Engineer: The target is the copper chaperone PCu(A)C from Undibacterium, possibly just one domain: MMMSFGVAGVLGIVMMSQAMAQINVKNAWVRATVGPQKTTGAFLQIETKTEVSLVKVESKAAGMIEIHEMQMDGGVMKMREVDKVICPAGKVTELSPGGFHIMLMNLKKQAKEGDQIALILSFEDRQGKRQVVSVNATVKSMAASSTAMTMH

The starting minibinder is: SLERAKREVTAQIRRDRPGAEVLKIWHAVKPLPEEGKTRYPLAVRIRDRGVEFPLFYTIELPANA

Folding the sequences together gives this model.
């Protein structure tokens, strides 16, 4: 009897505003660090049924976290901090080294292969409603890098 | 300066990963100023033992370096 009942149980107020964004964050990983390195990148894929924007990333593993976009501007290779990443409905939004990515700066300790780093992702829909998704990112030394930097 | 930051990150990568080759460097559009220092966030594509992958660094230099 837990199910909403098809006749009247689907009253417009409750089911519309609270259950719209089903956000799946997949394949979250962090580049392992070596030596005294205190900065690394985090990468993941986002799928969502409705359009949302990733507006904030938090983690206890880093003292400063920014979202950056890679750019080629007038032949100069740059990256720019962005306030959000738009995640269109029904598409995979990939945060990868060659596009948007998360920079974890002032790391509290070395990110060693096999470690798990908790990421807290805040999303905002087009009405300004916020939703939080928590994931554990696996620290990796190699695997995903071979695909992310294929451009010359 | 940005050019010194690029040299510093290259030297650090070579110390930490002997034999690695630095292929490309992306720099943040704005350096992050702090009193007396400037922070340079960098993304660096390297090749290490036949595998290409990104590394991320932040280099701090004296403000007039």
């Amino acid at each position: 009897m837990m199910m909403s009942f098809g006749v009247a149980g689907v009253l417009g107020i409750v089911m519309m505003s609270q259950a719209m964004a089903q956000i799946n964050v997949k394949n979250a990983w962090v580049r392992a660090t070596v030596g005294p390195q205190k900065t690394t990148g985090a990468f993941l894929q986002i799928e969502t049924k409705t359009e949302v924007s990733l507006v904030k990333v938090e983690s206890k593993a880093a003292g400063m976290i920014e979202i950056h976009e890679m750019q080629m501007d007038g032949g100069v290779m740059k990256m720019r901090e962005v306030d959000k990443v738009i995640c269109p409905a029904g598409k995979v939004t990939e945060l990868s080294p060659g596009g948007f990515h998360i920079m974890l700066m002032n790391l509290k300790k070395q990110a060693k292969e096999g470690d798990q780093i908790a990421l807290i992702l805040s999303f905002e829909d087009r009405q300004g409603k916020r939703q939080v998704v928590s994931v554990n990112a696996t620290v990796k030394s190699m695997a995903a890098s071979s695909t992310a930097m294929t451009m010359h | 300066s940005l050019e010194r930051a690029k040299r510093e990150v290259t030297a650090q990568i070579r110390r930490d990963r002997p034999g690695a080759e630095v292929l490309k460097i992306w720099h943040a559009v704005k350096p992050l100023p702090e009193e007396g220092k400037t922070r340079y966030p960098l993304a660096v594509r390297i090749r290490d033992r036949g595998v290409e992958f990104p590394l991320f660094y932040t280099i701090e230099l004296p403000a007039n370096a």

Where do they meet?

Analyst: On a methionine-rich surface. The binder's first strand pairs with target Met77 and Met79, while binder Phe56 lies against target Thr39, Thr40, Gly41, Phe43, His101 and Met103. Every structure and binding verdict here is computed, not measured.

Engineer: Binder Ile25 grazes target Met77, and binder Tyr57 rests on target Gln37. Is Ile25→Met + Tyr57→Phe an upgrade?

Analyst: No, a predicted downgrade, with no reliable pose. The lost hydroxyl or the more flexible methionine could be responsible.

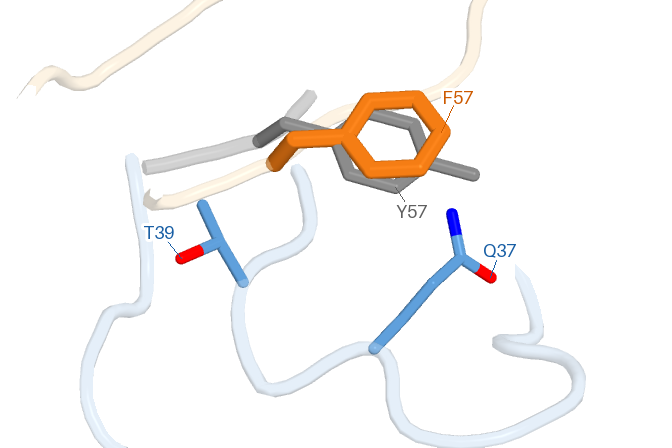
Tyr57→Phe near target Gln37 and Thr39, with the old side chain gray, the new one orange and target residues blue. Dashes in these pictures mark polar contacts in a single prediction; the description keeps to bonds found in a majority of the models.

Engineer: Binder Arg39 leans on target Met64. Tell me whether Arg39→Glu affects binding.

Analyst: It seems to: predicted binding weakens and the placement becomes uncertain. A negative charge may be unwelcome near target Glu66.

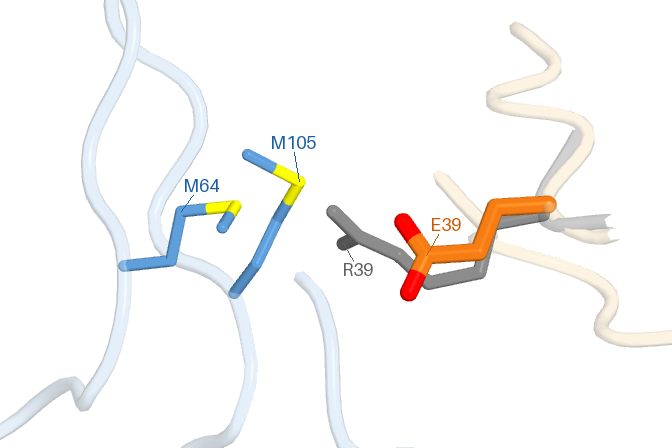
Arg39→Glu on the parent's pose, with target Met64 and Met105.

Engineer: Is the binder improved by Ile25→Val alone, at that marginal contact with target Met77?

Analyst: It appears not; predicted binding worsens, without a dependable pose. So faint a contact explains little. Isoleucine may instead support the binder's own fold.

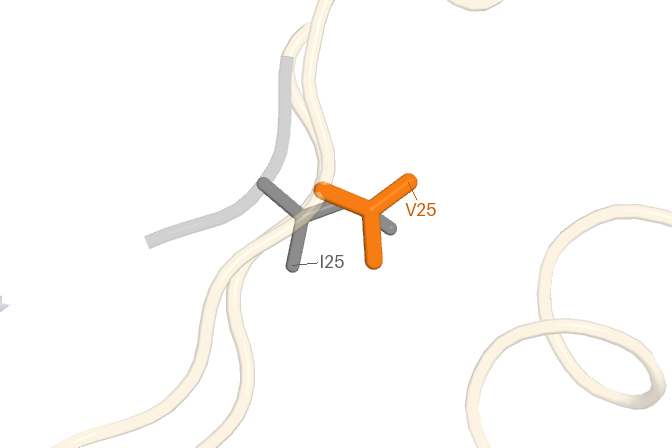
Ile25→Val on the parent's pose, with no target residue close enough to draw.

Engineer: Binder Arg45 hydrogen-bonds to target Met151's backbone. Binder Pro54 touches target Pro97, and its backbone bonds to target Arg31. Is Arg45→Gln + Pro54→Ala an upgrade?

Analyst: No, more of a sidegrade in the predictions, so the parent stays. Gln45 finds no steady partner, while Ala54 keeps the backbone bond. A new salt bridge from binder Arg39 to target Glu66 may offset contacts lost along the first strand.

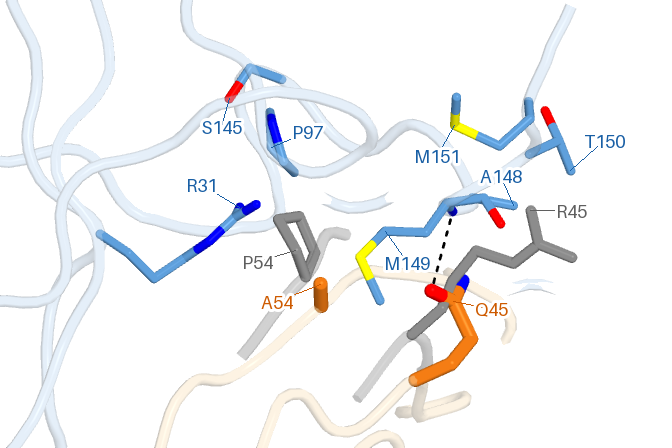
Pro54→Ala + Arg45→Gln, with target Arg31, Pro97 and Met151.

Engineer: Binder Val29 sits against target Lys78 and Arg80 and pairs backbones with Met79. Tell me whether Val29→Tyr + Arg39→Gln, which also alters the neighbor of target Met64, affects binding.

Analyst: It seems to: modelled binding weakens, leaving the pose unresolved. Tyrosine might crowd the backbone pairing, or losing arginine's charge might hurt.

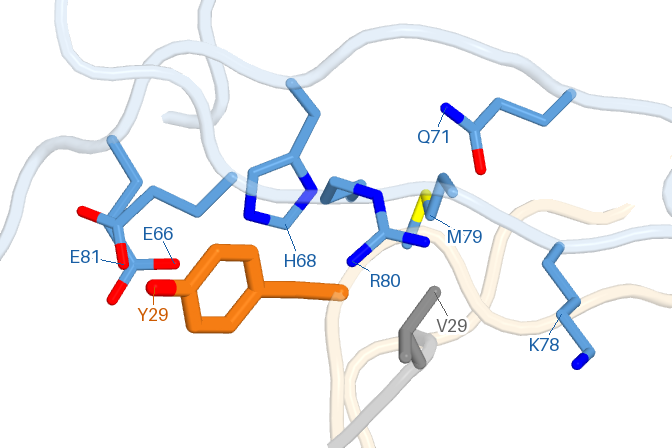
Val29→Tyr on the parent's pose, with target Lys78, Met79 and Arg80.

Engineer: Binder His27 bonds to target Met77 and Met79 and touches Lys78, while binder Phe56 occupies the patch around target Phe43. Is the binder improved by His27→Met + Phe56→Leu?

Analyst: It appears not; predicted binding worsens and docking is uncertain. Leucine probably covers the patch less fully than a ring, though methionine also forfeits histidine's side-chain hydrogen bonding.

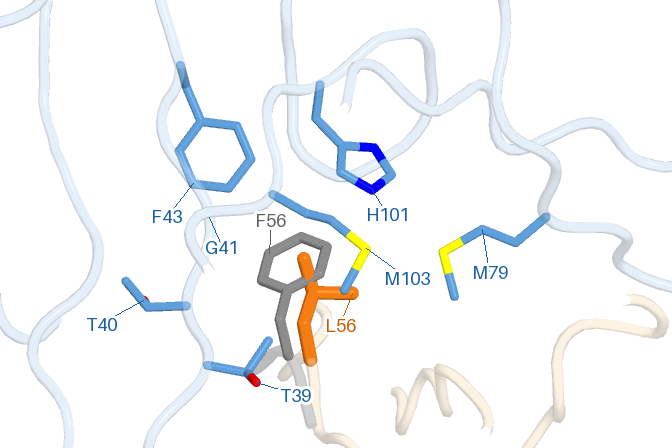
Phe56→Leu, with target Phe43, His101 and Met103.

Engineer: Binder Ala28 just reaches target Met79, and binder Tyr57 still meets target Gln37. Is Ala28→Leu + Tyr57→Phe an upgrade?

Analyst: No, a computed downgrade, with no settled pose. Both Phe57 mutants fare worse, hinting that the hydroxyl matters, but each carries another substitution.

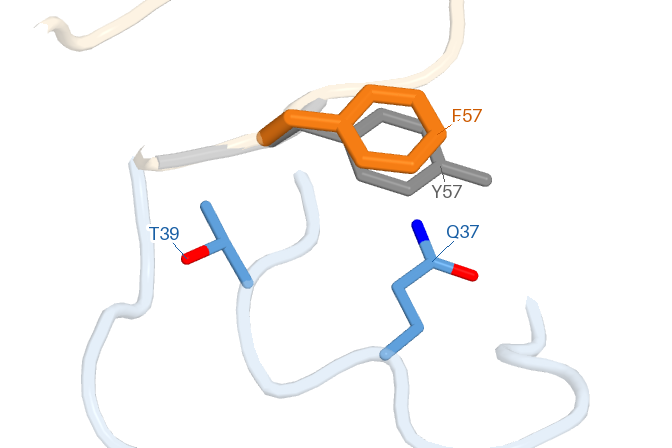
Tyr57→Phe on the parent's pose, with target Gln37 and Thr39.

Engineer: Binder Glu52 has no steady target partner, unlike Arg39 beside target Met64. Tell me whether Arg39→Glu + Glu52→Lys affects binding.

Analyst: It seems to: expected binding weakens, and the pose is doubtful. Glu39 already hurts alone, and restoring the net charge elsewhere doesn't rescue it, suggesting a local effect.

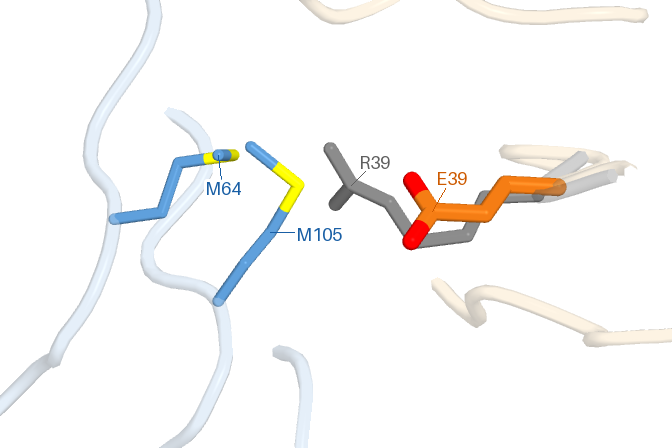
Arg39→Glu on the parent's pose, beside target Met64 and Met105.

Engineer: Binder Trp26 lies on target Met70, Met77 and Lys78, and binder Leu32 skims target Glu66. Is the binder improved by Trp26→Ala + Leu32→Ile?

Analyst: It appears so, by a large predicted margin, and this mutant becomes the parent. Ala26 still touches both methionines, and Ile32 meets target Met64. Shedding bulk may let the strand settle while isoleucine adds hydrophobic contact, but the credit can't be divided.

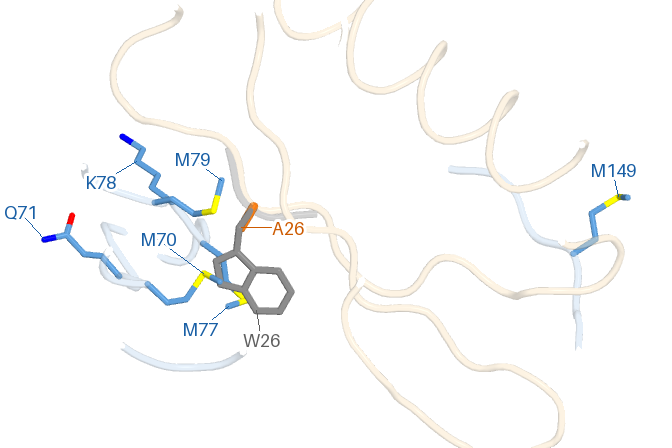
Trp26→Ala, with target Met70, Met77 and Lys78.

Engineer: In this parent, binder Leu42 brushes target Met79, and binder Arg45 has no steady contact. Is Leu42→Phe + Arg45→Trp an upgrade?

Analyst: Yes, a predicted upgrade, and both carry forward. Trp45 spreads over target Met70, Met77, Pro97 and Met151, whereas Phe42 only grazes Met79 and Met103. Methionines pack well against aromatic rings, making tryptophan the likelier contributor, though it isn't isolated.

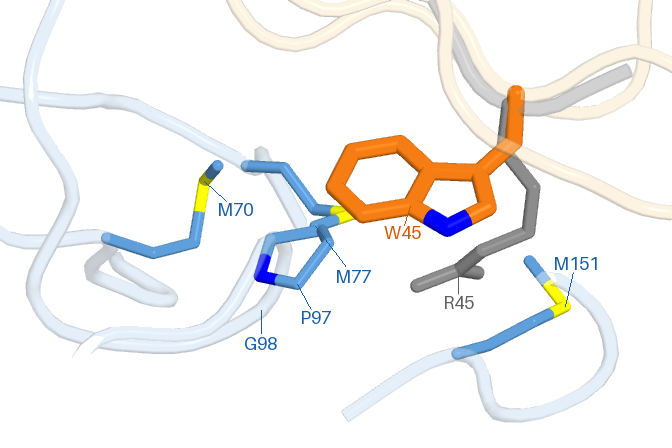
Arg45→Trp, with target Met70, Met77, Pro97 and Met151.

Engineer: Binder Ile32 now rests on target Met64 and Met105. Tell me whether Ile32→Phe affects binding.

Analyst: It seems to: modelled binding weakens. The ring keeps Met105 but trades Met64 for charged Glu66, probably a poorer match for a hydrophobic side chain.

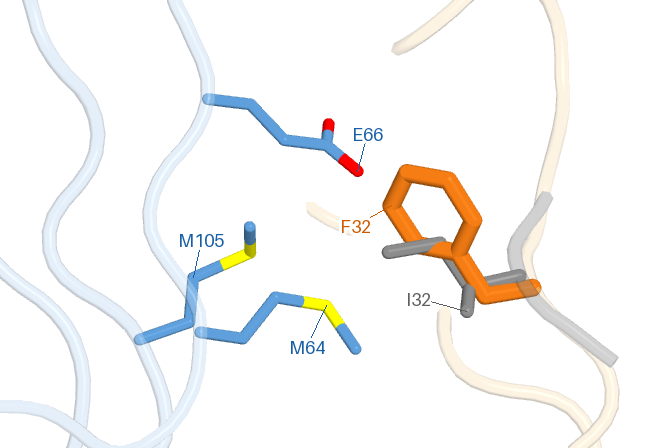
Ile32→Phe, with target Met64, Glu66 and Met105.

Engineer: Binder Arg17 lightly touches target Ala32, Val34 and Met142, and binder Thr58 hydrogen-bonds to target Thr39. Is the binder improved by Arg17→Val + Thr58→Trp?

Analyst: It appears not; predicted binding worsens sharply, with no credible pose. Replacing a small hydroxyl-bearing residue with a bulky ring plausibly breaks the bond, though Val17 may contribute.

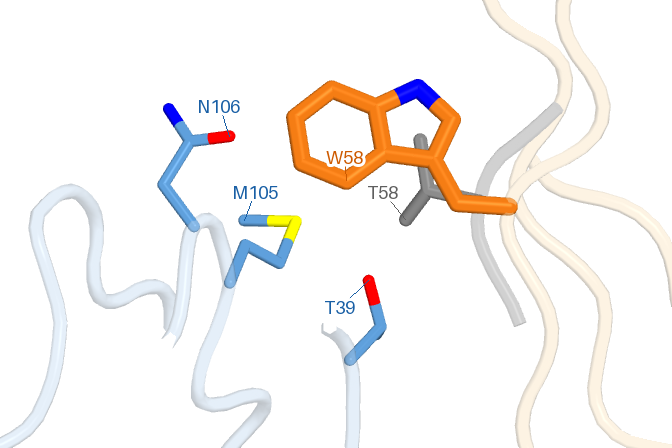
Thr58→Trp, with target Thr39, Met105 and Asn106.

Engineer: Binder Pro54 still sits on target Pro97. Is Pro54→Ala by itself an upgrade?

Analyst: Yes, a computed upgrade, giving a new parent. Ala54 only brushes target Arg31 and Pro97, so contacts don't explain it. Removing proline may relax the strand, a benefit perhaps masked earlier by Gln45 or the different parent.

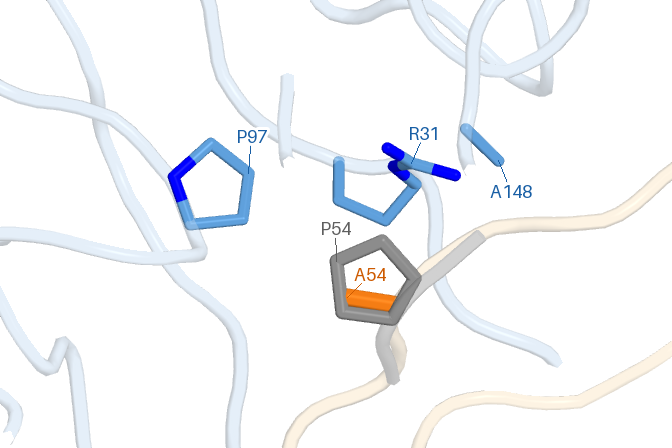
Pro54→Ala, with target Arg31, Pro97 and Ala148.

Engineer: Binder Ala43 grazes target Met70 and Met79, and binder Phe56 covers target Phe43, Pro97, His101 and Met103. Tell me whether Ala43→Trp + Phe56→Lys affects binding.

Analyst: It seems to: predicted binding weakens greatly, and no trustworthy pose emerges. Lysine would put charge into a largely nonpolar patch, and tryptophan may not fit where alanine sits.

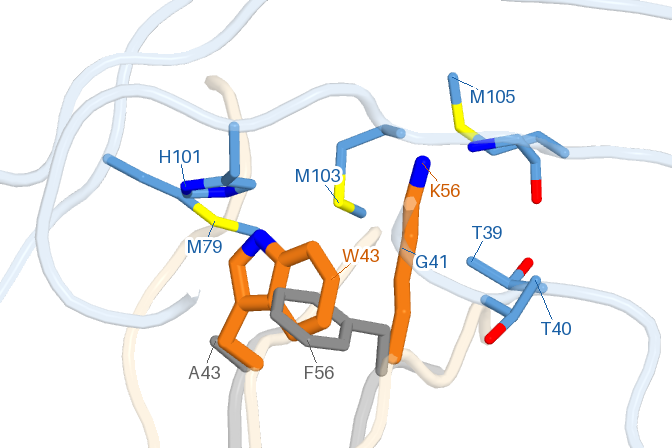
Phe56→Lys + Ala43→Trp on the parent's pose, with target Met79, His101 and Met103.

Engineer: Binder Ala26 and Trp45 both touch target Met70 and Met77, with Trp45 also reaching Pro97 and Gly98. Is the binder improved by Ala26→Met + Trp45→Tyr?

Analyst: It appears not; expected binding worsens. Met26 keeps both methionines, but Tyr45 holds no steady contact, and binder Lys24 leaves target Met77. The smaller ring probably can't span this patch, though added bulk at 26 could also matter.

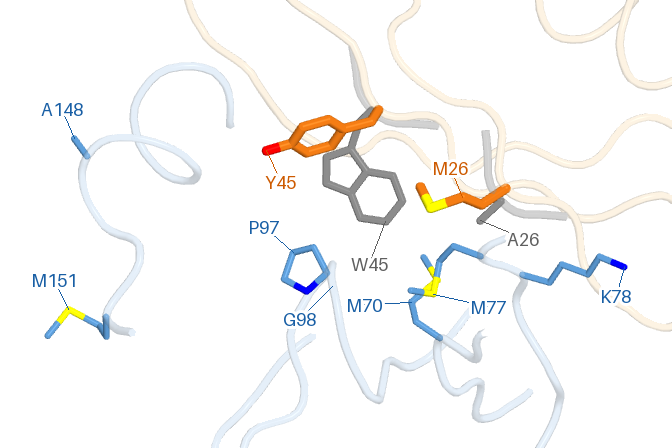
Trp45→Tyr + Ala26→Met, with target Met70, Met77 and Pro97.

Engineer: Binder Leu55 skims target Arg31, as binder Ala43 does target Met70 and Met79. Is Ala43→Arg + Leu55→Met an upgrade?

Analyst: No, a large predicted downgrade, with the placement in doubt. Both mutants enlarging position 43 fare much worse, suggesting tight space, though neither changes it alone.

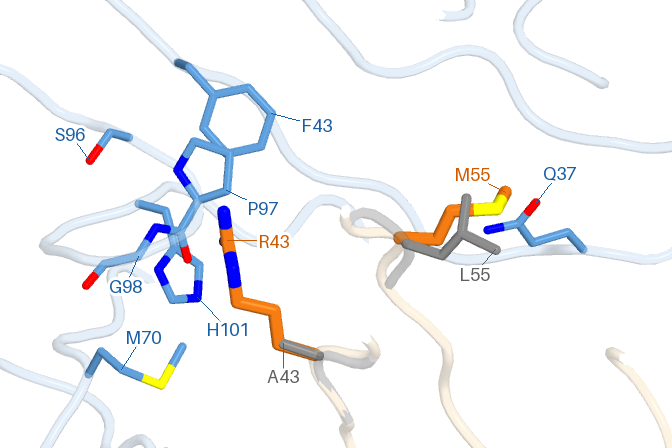
Ala43→Arg + Leu55→Met on the parent's pose, with target Gln37, Met70 and Pro97.

Engineer: Binder Arg17 brushes target Ala32 and Val34, and binder Pro41 brushes target His68, Met79, Met103 and Met105. Tell me whether Arg17→Lys + Pro41→Lys affects binding.

Analyst: It doesn't appear to in the predictions, so the parent stays. Lys17 still grazes Val34. Lys41 forms a salt bridge with target Glu66 and lies along His68, Met103 and Met105, but binder Val29 loses its packing and backbone pairing, perhaps cancelling the gain.

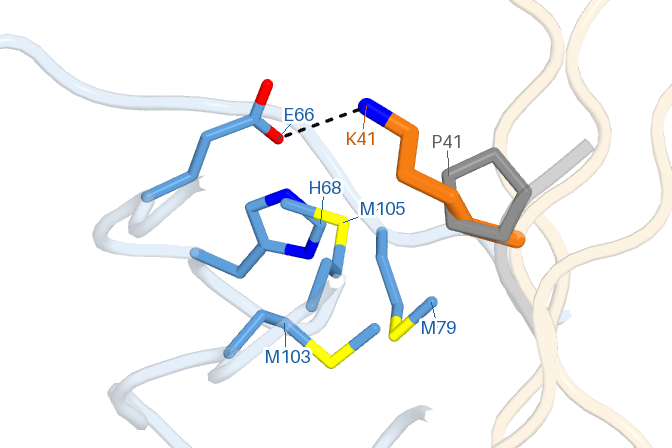
Pro41→Lys, with target Glu66, His68, Met103 and Met105.

Engineer: Which design comes out best overall?

Analyst: The one carrying Trp26→Ala + Leu32→Ile + Leu42→Phe + Arg45→Trp + Pro54→Ala. It is predicted to bind far better than the start, with a confidently modelled interface: SLERAKREVTAQIRRDRPGAEVLKIAHAVKPIPEEGKTRYPFAVWIRDRGVEFALFYTIELPANA

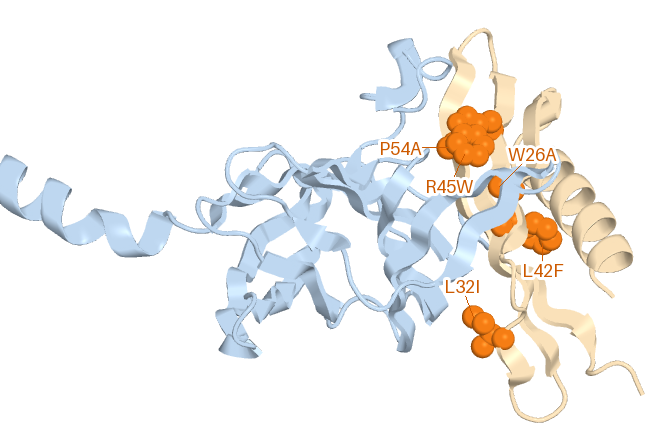
The final complex, with the target pale blue, the binder pale orange and side chains that differ from the start as orange spheres.

Engineer: What does this target want from a binder?

Analyst: The predictions favor well-fitted hydrophobic contact around a backbone pairing, which binder His27 and Val29 make with target Met79. On the binder, they favor phenylalanine at 56 against target Phe43, His101 and Met103, tryptophan at 45 across target Met70, Met77 and Pro97, and isoleucine at 32 on target Met64 and Met105. Alanine suits 26, 43 and 54. Worth keeping are Ile25 and the polar contacts of Arg39 and Thr58, to target Asn106 and Thr39 respectively.

They disfavor glutamate at 39, phenylalanine at 32 and valine at 25. Less certainly, because these substitutions come in pairs, they argue against bulk at 43 or 58, a smaller ring at 45, and losing the ring at 56 or the hydroxyl at 57.